# Tuning a minibinder against co-chaperonin GroES

The target is co-chaperonin GroES from an uncultured virus.

Target sequence: MIIKPFGDKILVKPIEREKSVIPGFVMHEEYNTGEVVAVGPGKKIKEGKYDIMPVSIGDRIRFGVMGKDEYLKFQPVMHNNEKHLLMSWQDVCFIEEKE

Starting binder sequence: SFERKLKRFRKKERKINRQFLKLKRALRGSPLARLSRKLNRQQARVFESGGKDEEAYREIFEIGREILDRLSEEELEYLRDRGFDYEFVREILN

The predicted pose of the binder on its target:
């Protein structure tokens, strides 16, 4: 199944981050990182003109609000038998640099 | 004055970050791309510190202002056509 977001929406595959504060123990952080796997056309401004989508497929992003919104929820969507998140690009904080 | 500027920035942080995303995308391939990447790295420092890295915020203000000062007329026109609010960004970074 191919998911095609509408408007300013993007489909994000979450990336779990492991965090260990004690040797030998690993704790998973909440999802705040993901990869963009689909991008909508942008919000229509007028006939034939769409707002820019400032993220692209393949971008690794940080999303949500740092420490301010503990209950922030994004709509889950199943894609290729894996959980993905549907959100607006406006929920993106920044795009990570590739190392 | 830095404390007041930072407090104002934090109040509008989501909105300013959205403007920065548009700015950075527009600067891909331009002479300002290096500054755009420096801005991104400082945003990463802020994110990783949970908003506590004040030196990273100082860098964001400095780099952001330099980018705004050096935007070409063509770049600014492109950005404004796509919803970039130059006056808001300039105000927040001053």
């Amino acid at each position: 199944m191919i998911i095609k977001p509408f408007g300013d929406k993007i489909l994000v595959k979450p990336i779990e981050r492991e965090k260990s504060v004690i040797p030998g123990f690993v704790m998973h952080e909440e999802y705040n990182t993901g990869e963009v796997v689909a991008v909508g056309p942008g919000k229509k401004i007028k006939e034939g003109k769409y707002d820019i989508m400032p993220v692209s497929i393949g971008d690794r992003i940080r999303f949500g609000v740092m420490g301010k919104d503990e209950y922030l929820k994004f709509q889950p969507v199943m894609h290729n038998n894996e959980k993905h998140l549907l959100m607006s690009w406006q929920d993106v904080c920044f795009i990570e640099e590739k190392e | 004055s830095f404390e007041r500027k930072l407090k104002r920035f934090r109040k509008k942080e989501r909105k300013i970050n959205r403007q920065f995303l548009k700015l950075k995308r527009a600067l891909r391939g331009s002479p300002l791309a290096r500054l755009s990447r420096k801005l991104n790295r400082q945003q990463a420092r802020v994110f990783e510190s949970g908003g506590k890295d004040e030196e990273a915020y100082r860098e964001i203000f400095e780099i952001g202002r330099e980018i705004l000062d050096r935007l070409s007329e063509e770049e600014l026109e492109y950005l404004r056509d796509r919803g970039f609010d130059y006056e808001f960004v300039r105000e927040i970074l001053n």

All structures and binding effects described here are computational predictions, not laboratory measurements.

## Backbone contacts and the helix 4 edge

Trial 1 introduces p.Arg14Lys/p.Asn40Lys into the binder, and computed binding drops sharply. In the starting design, Arg14 on helix 1 rests against target Val65 and forms a salt bridge with target Asp91, while Asn40 on helix 2 hydrogen-bonds to the backbone of target Ile95. Lysine preserves arginine's charge but copies the hydrogen-bonding geometry of neither residue. The variant cannot be placed reliably, and either mutation could be responsible. The starting design remains the current lead.

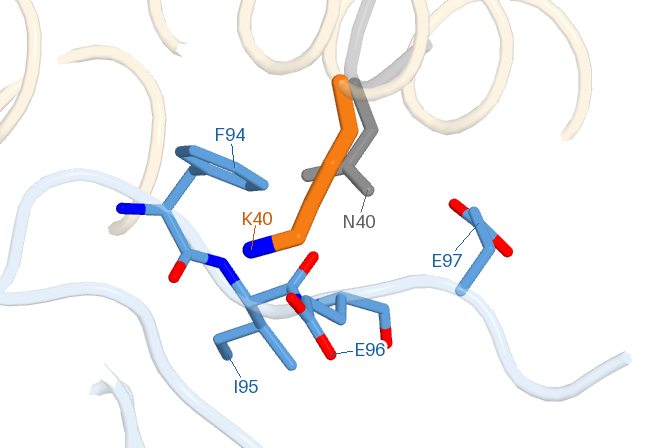
The p.Asn40Lys variant is overlaid on the earlier pose near target Ile95 and Glu97, with the old side chain gray, the new one orange and target residues blue. The close-ups each come from a single predicted structure, whose polar contacts are dashed; only those that persist from model to model count as bonds in the text.

Trial 2, p.Arg82Asn on helix 4, is expected to enhance affinity greatly. Both side chains lie against target Ile52, and binder Lys22 gains a contact with target Pro54. A compact, neutral amide may suit this hydrophobic neighbour better than a long, charged side chain, although the contacts change little for so large an effect. This variant becomes the current lead.

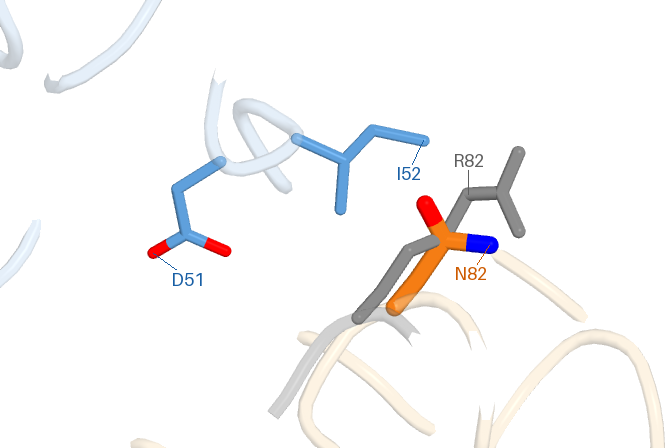
Binder p.Arg82Asn is shown beside target Asp51 and Ile52.

## The faces of helices 1 and 2

In trial 3, p.Ala44Leu/p.Glu48Ile underperforms badly in silico. On helix 2 of the current lead, Ala44 sits against target Phe94 and Glu48 pairs with target Arg62. Leucine may crowd the first site, and isoleucine cannot form the salt bridge at the second. No dependable binding arrangement emerges, and the pair is dropped.

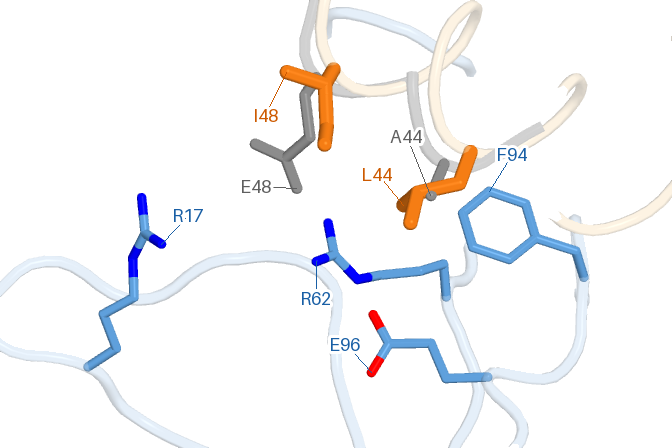
Binder p.Ala44Leu/p.Glu48Ile appears with target Arg62, Phe94 and Glu96.

Trial 4 tests p.Arg18Ile/p.Tyr57Asp, which is predicted to be deleterious. On helix 1, Ile18 still meets target Trp89 and Gln90 but loses arginine's hydrogen bond to the latter's backbone. On helix 3, Asp57 gives up tyrosine's faint contact with target Met66. Binder Lys22 also loses its salt bridge to target Asp51. These polar losses plausibly contribute, and neither mutation is kept.

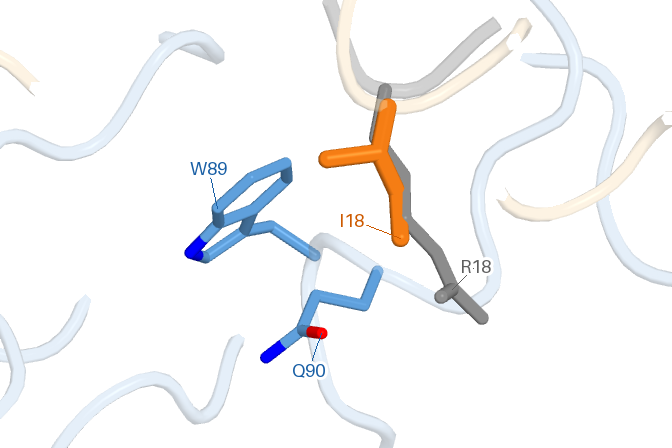
Binder p.Arg18Ile is drawn with target Trp89 and Gln90.

With p.Phe47Glu in trial 5, the modelled interface deteriorates severely. Phe47 on helix 2 nestles among target Asn32, Arg62, Met66, Cys93 and Phe94. Glutamate removes the ring and brings a charge to a substantially nonpolar site, probably at a cost that the nearby arginine cannot offset. The variant has no trustworthy docked position, so Phe47 stays.

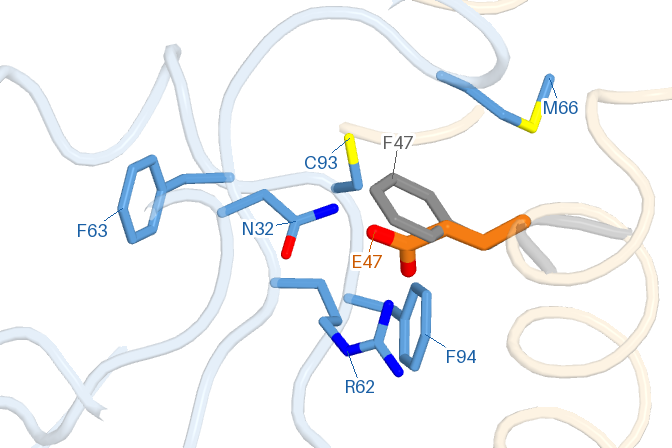
The p.Phe47Glu variant is overlaid on the earlier pose among target Arg62, Met66, Cys93 and Phe94.

Trial 6, p.Glu13Lys on helix 1, is expected to reduce affinity. Glu13 only grazes target Met66, whereas lysine settles against target Val65. Binder Asn17 gains a hydrogen bond to the backbone of target Val92, but binder Gln43 and Phe47 lose contact with target Phe94 and Met66, respectively. The gains along helix 1 seem to come at the expense of helix 2, and Glu13 is retained.

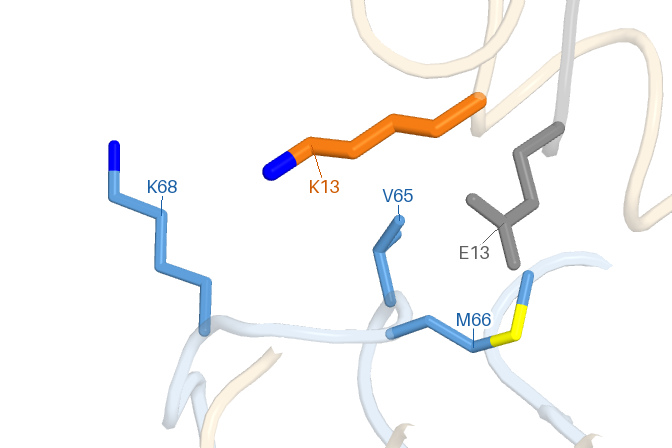
Binder p.Glu13Lys is shown near target Val65, Met66 and Lys68.

## The connecting loop and the start of helix 2

Computed binding falls steeply in trial 7, with p.Arg28Phe. Arg28, in the loop after helix 1, hydrogen-bonds to target Ser56. Phenylalanine cannot donate that bond and finds no lasting contact of its own, suggesting that this spot calls for a polar side chain with reach. The current lead is unchanged.

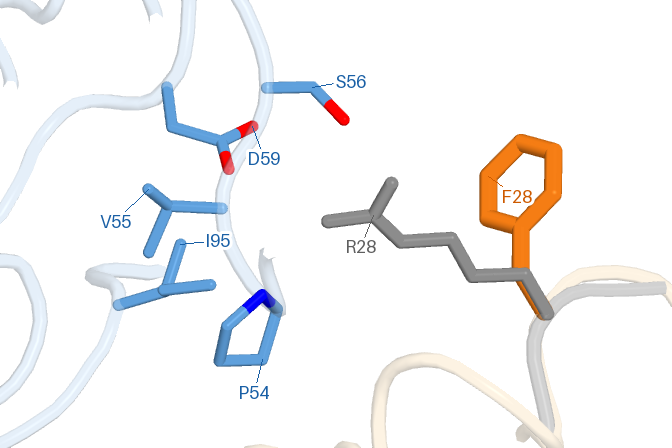
Binder p.Arg28Phe appears with target Pro54, Ser56 and Asp59.

Trial 8 makes p.Ser36Ala on helix 2 and is predicted to be neutral. Neither side chain engages the target consistently, so the hydroxyl probably contributes little to the interface. Some contacts shift elsewhere without a net benefit, and the mutation is not carried forward.

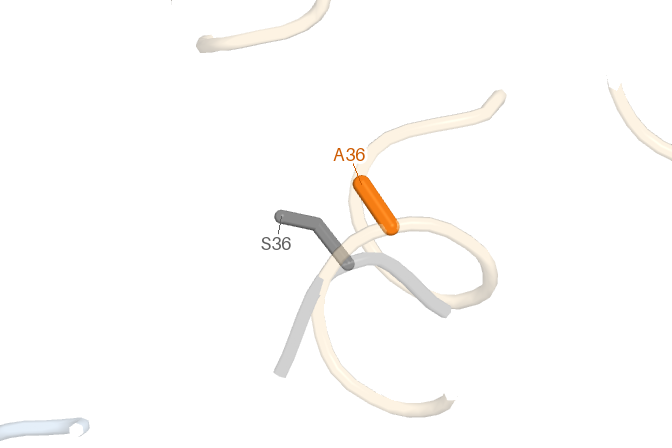
Binder p.Ser36Ala is shown with no target residue near enough to draw.

## Helix 2 along target Arg62, Phe94 and Glu97

In trial 9, p.Phe47Tyr/p.Asp81Glu outperforms the current lead in silico and replaces it. Tyr47 keeps the ring's packing against target Arg62, Met66, Cys93 and Phe94, and adds hydrogen bonds to target Asn32 and the backbone of target Phe63. On helix 4, Glu81 loses aspartate's marginal contact with target Lys49, while binder Lys24 now reaches target Ile95 and Glu97. A hydroxyl that finds polar partners is an appealing explanation, but this trial does not isolate it.

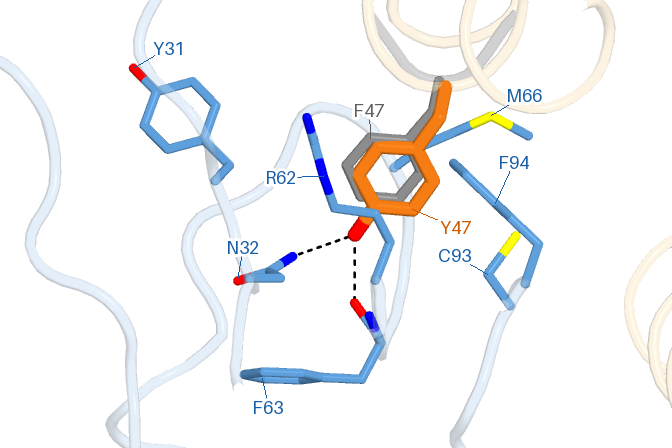
Binder p.Phe47Tyr is drawn among target Asn32, Arg62, Phe63 and Phe94.

Trial 10 brings p.Asn17Val/p.Glu48Trp, and computed binding goes down. Position 17 on helix 1 touches target Cys93 either way. Trp48 leans on target Arg62 without glutamate's salt bridge, and the bridge from binder Arg14 to target Asp91 also disappears. Added hydrophobic surface apparently fails to repay the lost charge pairing, and both mutations are discarded.

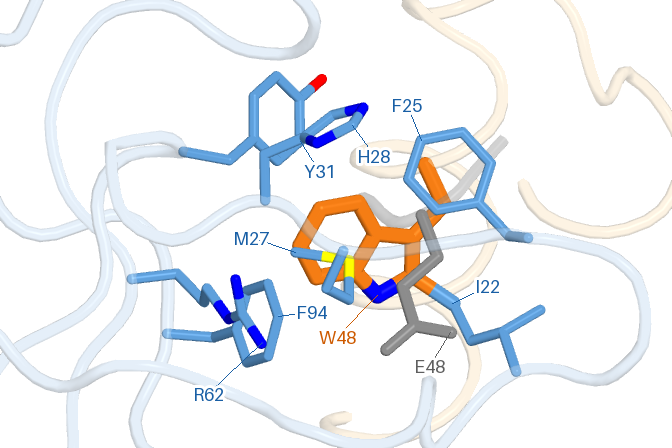
Binder p.Glu48Trp is shown with target Tyr31, Arg62 and Phe94.

The mutation in trial 11, p.Arg37Met, is predicted to be strongly deleterious. Both side chains extend from helix 2 to lie against target Glu97, so the contacts alone do not explain the result. Losing a positive charge beside an acidic residue is one possible cause. Arg37 stays.

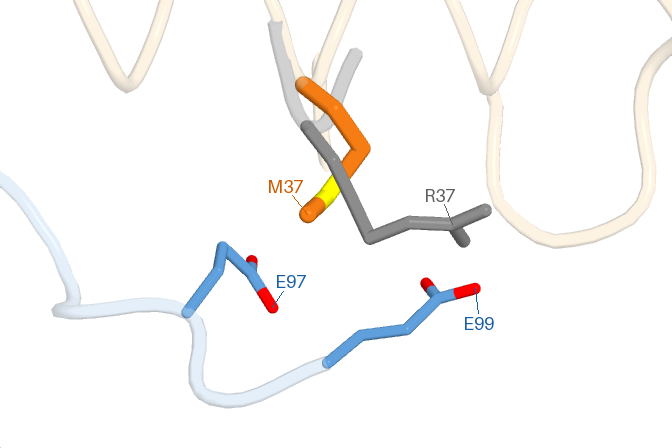
Binder p.Arg37Met appears beside target Glu97 and Glu99.

For p.Glu13Ile/p.Tyr47His in trial 12, the modelled interface deteriorates markedly. In the current lead, Glu13 contacts target Met66 and Tyr47 combines broad packing with hydrogen bonds. Histidine's smaller ring may fill that site poorly, while isoleucine removes a charge from helix 1. The variant's placement is too uncertain to confirm either effect, and it is set aside.

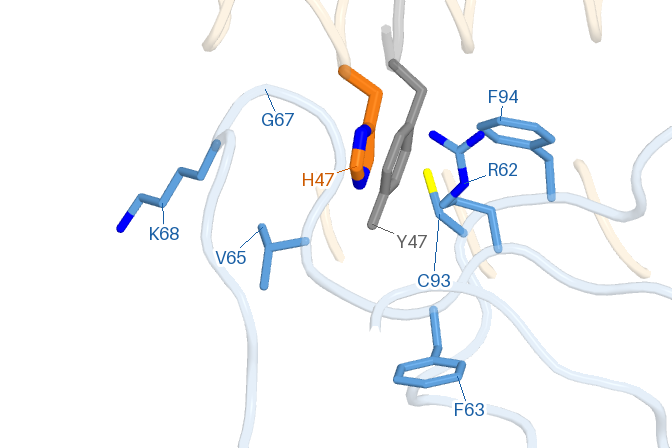
Binder p.Tyr47His is drawn with target Arg62, Phe63, Cys93 and Phe94.

Trial 13, p.Glu48Tyr/p.Gly50Lys, is expected to reduce affinity substantially. Tyr48 hydrogen-bonds to target Arg62 and Glu96 in place of the salt bridge. In the following loop, Gly50 brushes target Met66, and lysine merely brushes target Gly67 instead. Binder Tyr47 loses its bond to target Asn32, and binder Lys24 lets go of target Ile95 and Glu97. The missing carboxylate or the loss of glycine's flexibility could be at fault, and neither mutation is adopted.

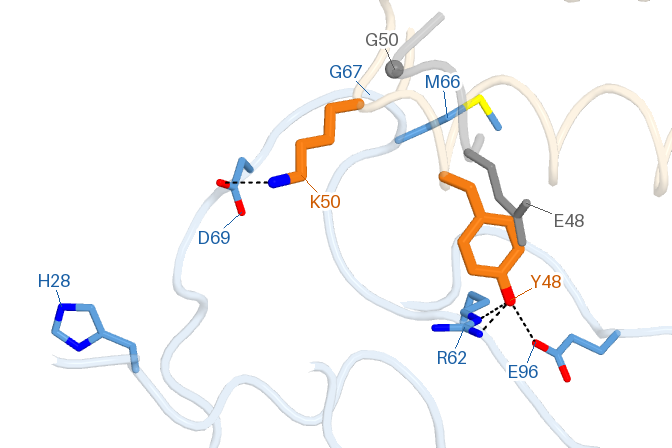
Binder p.Glu48Tyr/p.Gly50Lys is shown near target Arg62, Met66, Gly67 and Glu96.

In trial 14, p.Ala44Phe underperforms in silico by a wide margin. The ring keeps alanine's contact with target Phe94 and also reaches target Arg62, yet binder Lys24 disengages from target Ile95 and Glu97. Extra contact need not mean a better fit: bulk here may disturb how the helices seat. The current lead keeps Ala44.

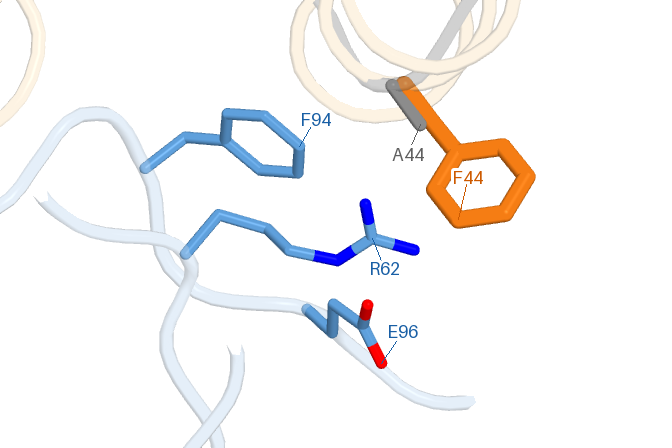
Binder p.Ala44Phe appears with target Arg62, Phe94 and Glu96.

Computed binding declines with p.Tyr47Phe/p.Phe61Ile in trial 15. Phe47 preserves the packing but gives up the hydrogen bonds to target Asn32 and Phe63, and binder Lys24 and Arg25 lose contacts too. Position 61 on helix 3 has no persistent target contact in either form. The result fits a useful role for the hydroxyl, though Ile61 could also alter the binder's own packing. The pair is rejected.

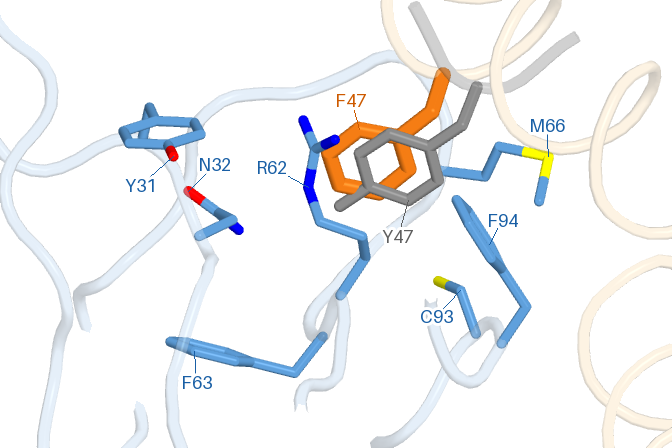
Binder p.Tyr47Phe is drawn among target Asn32, Phe63, Met66 and Phe94.

## Around the target's C-terminal segment

Trial 16 introduces p.Lys24Gly/p.Glu75Asp, and the modelled interface improves. On helix 1, Gly24 surrenders lysine's packing against target Ile95 and its salt bridge with target Glu97, but binder Arg37 and Arg41 now both pair with that glutamate. Position 75 on helix 4 makes no stable target contact before or after. The arginines may be better partners for the acid, although neither mutation can be credited separately. Both enter the current lead.

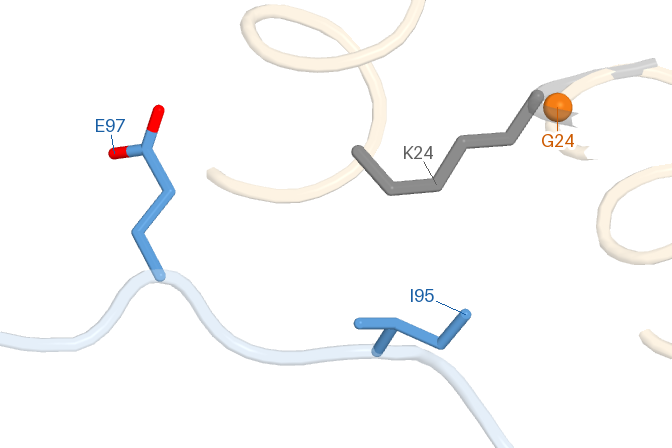
Binder p.Lys24Gly is shown beside target Ile95 and Glu97.

Trial 17, p.Gln43Met/p.Ala44Phe, is predicted to be highly deleterious. Met43 on helix 2 contacts target Phe94 as glutamine does, and Phe44 again extends to target Arg62. Since p.Ala44Phe alone fares similarly in an earlier background, its bulk is the likelier cause. Neither mutation is kept.

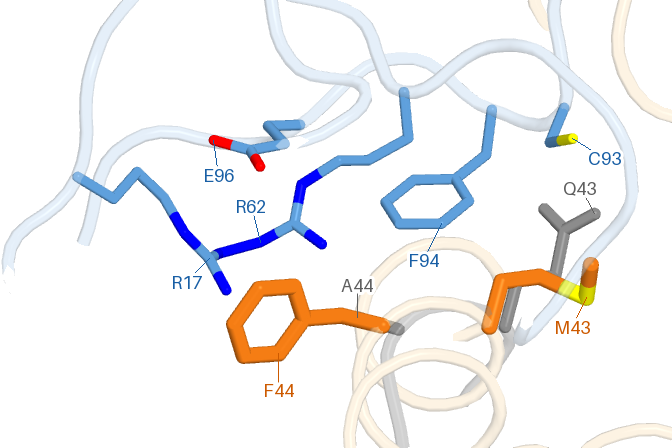
Binder p.Gln43Met/p.Ala44Phe appears with target Arg62, Cys93 and Phe94.

## The whole interface

The best design comes from trial 16 and carries p.Lys24Gly/p.Phe47Tyr/p.Glu75Asp/p.Asp81Glu/p.Arg82Asn. It far outperforms the starting binder in silico, and its interface is predicted with confidence.

Final binder sequence: SFERKLKRFRKKERKINRQFLKLGRALRGSPLARLSRKLNRQQARVYESGGKDEEAYREIFEIGREILDRLSEEDLEYLRENGFDYEFVREILN

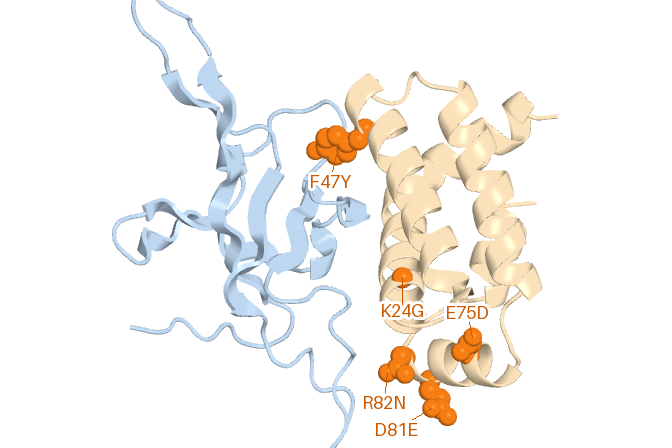
The final complex shows the target in pale blue, the binder in pale orange and side chains that differ from the start as orange spheres.

The predictions favor an aromatic residue at binder position 47, preferably tyrosine, which fills the site around target Met66, Cys93 and Phe94 while hydrogen-bonding to target Asn32 and Phe63. Nearby, they favor a small residue at position 44 and glutamate at 48 to pair with target Arg62, though position 48 changes only alongside other mutations. Single mutations support arginine at 28 near target Ser56 and Asp59, arginine at 37 facing target Glu97, and asparagine over arginine at 82 beside target Ile52.

Helix 1 supplies the other main part of the modelled interface. Its Leu21 lies on a hydrophobic patch that includes target Pro54, Trp89 and Val92, its Arg18 bonds to the backbone of target Gln90, and its Arg14 and Lys22 pair with target Asp91 and Asp51, respectively. None of these binder residues is tested alone.

The predictions argue against bulk at binder position 44, an acid at 47, lysine at 13, and trading well-placed charged side chains for hydrophobic ones.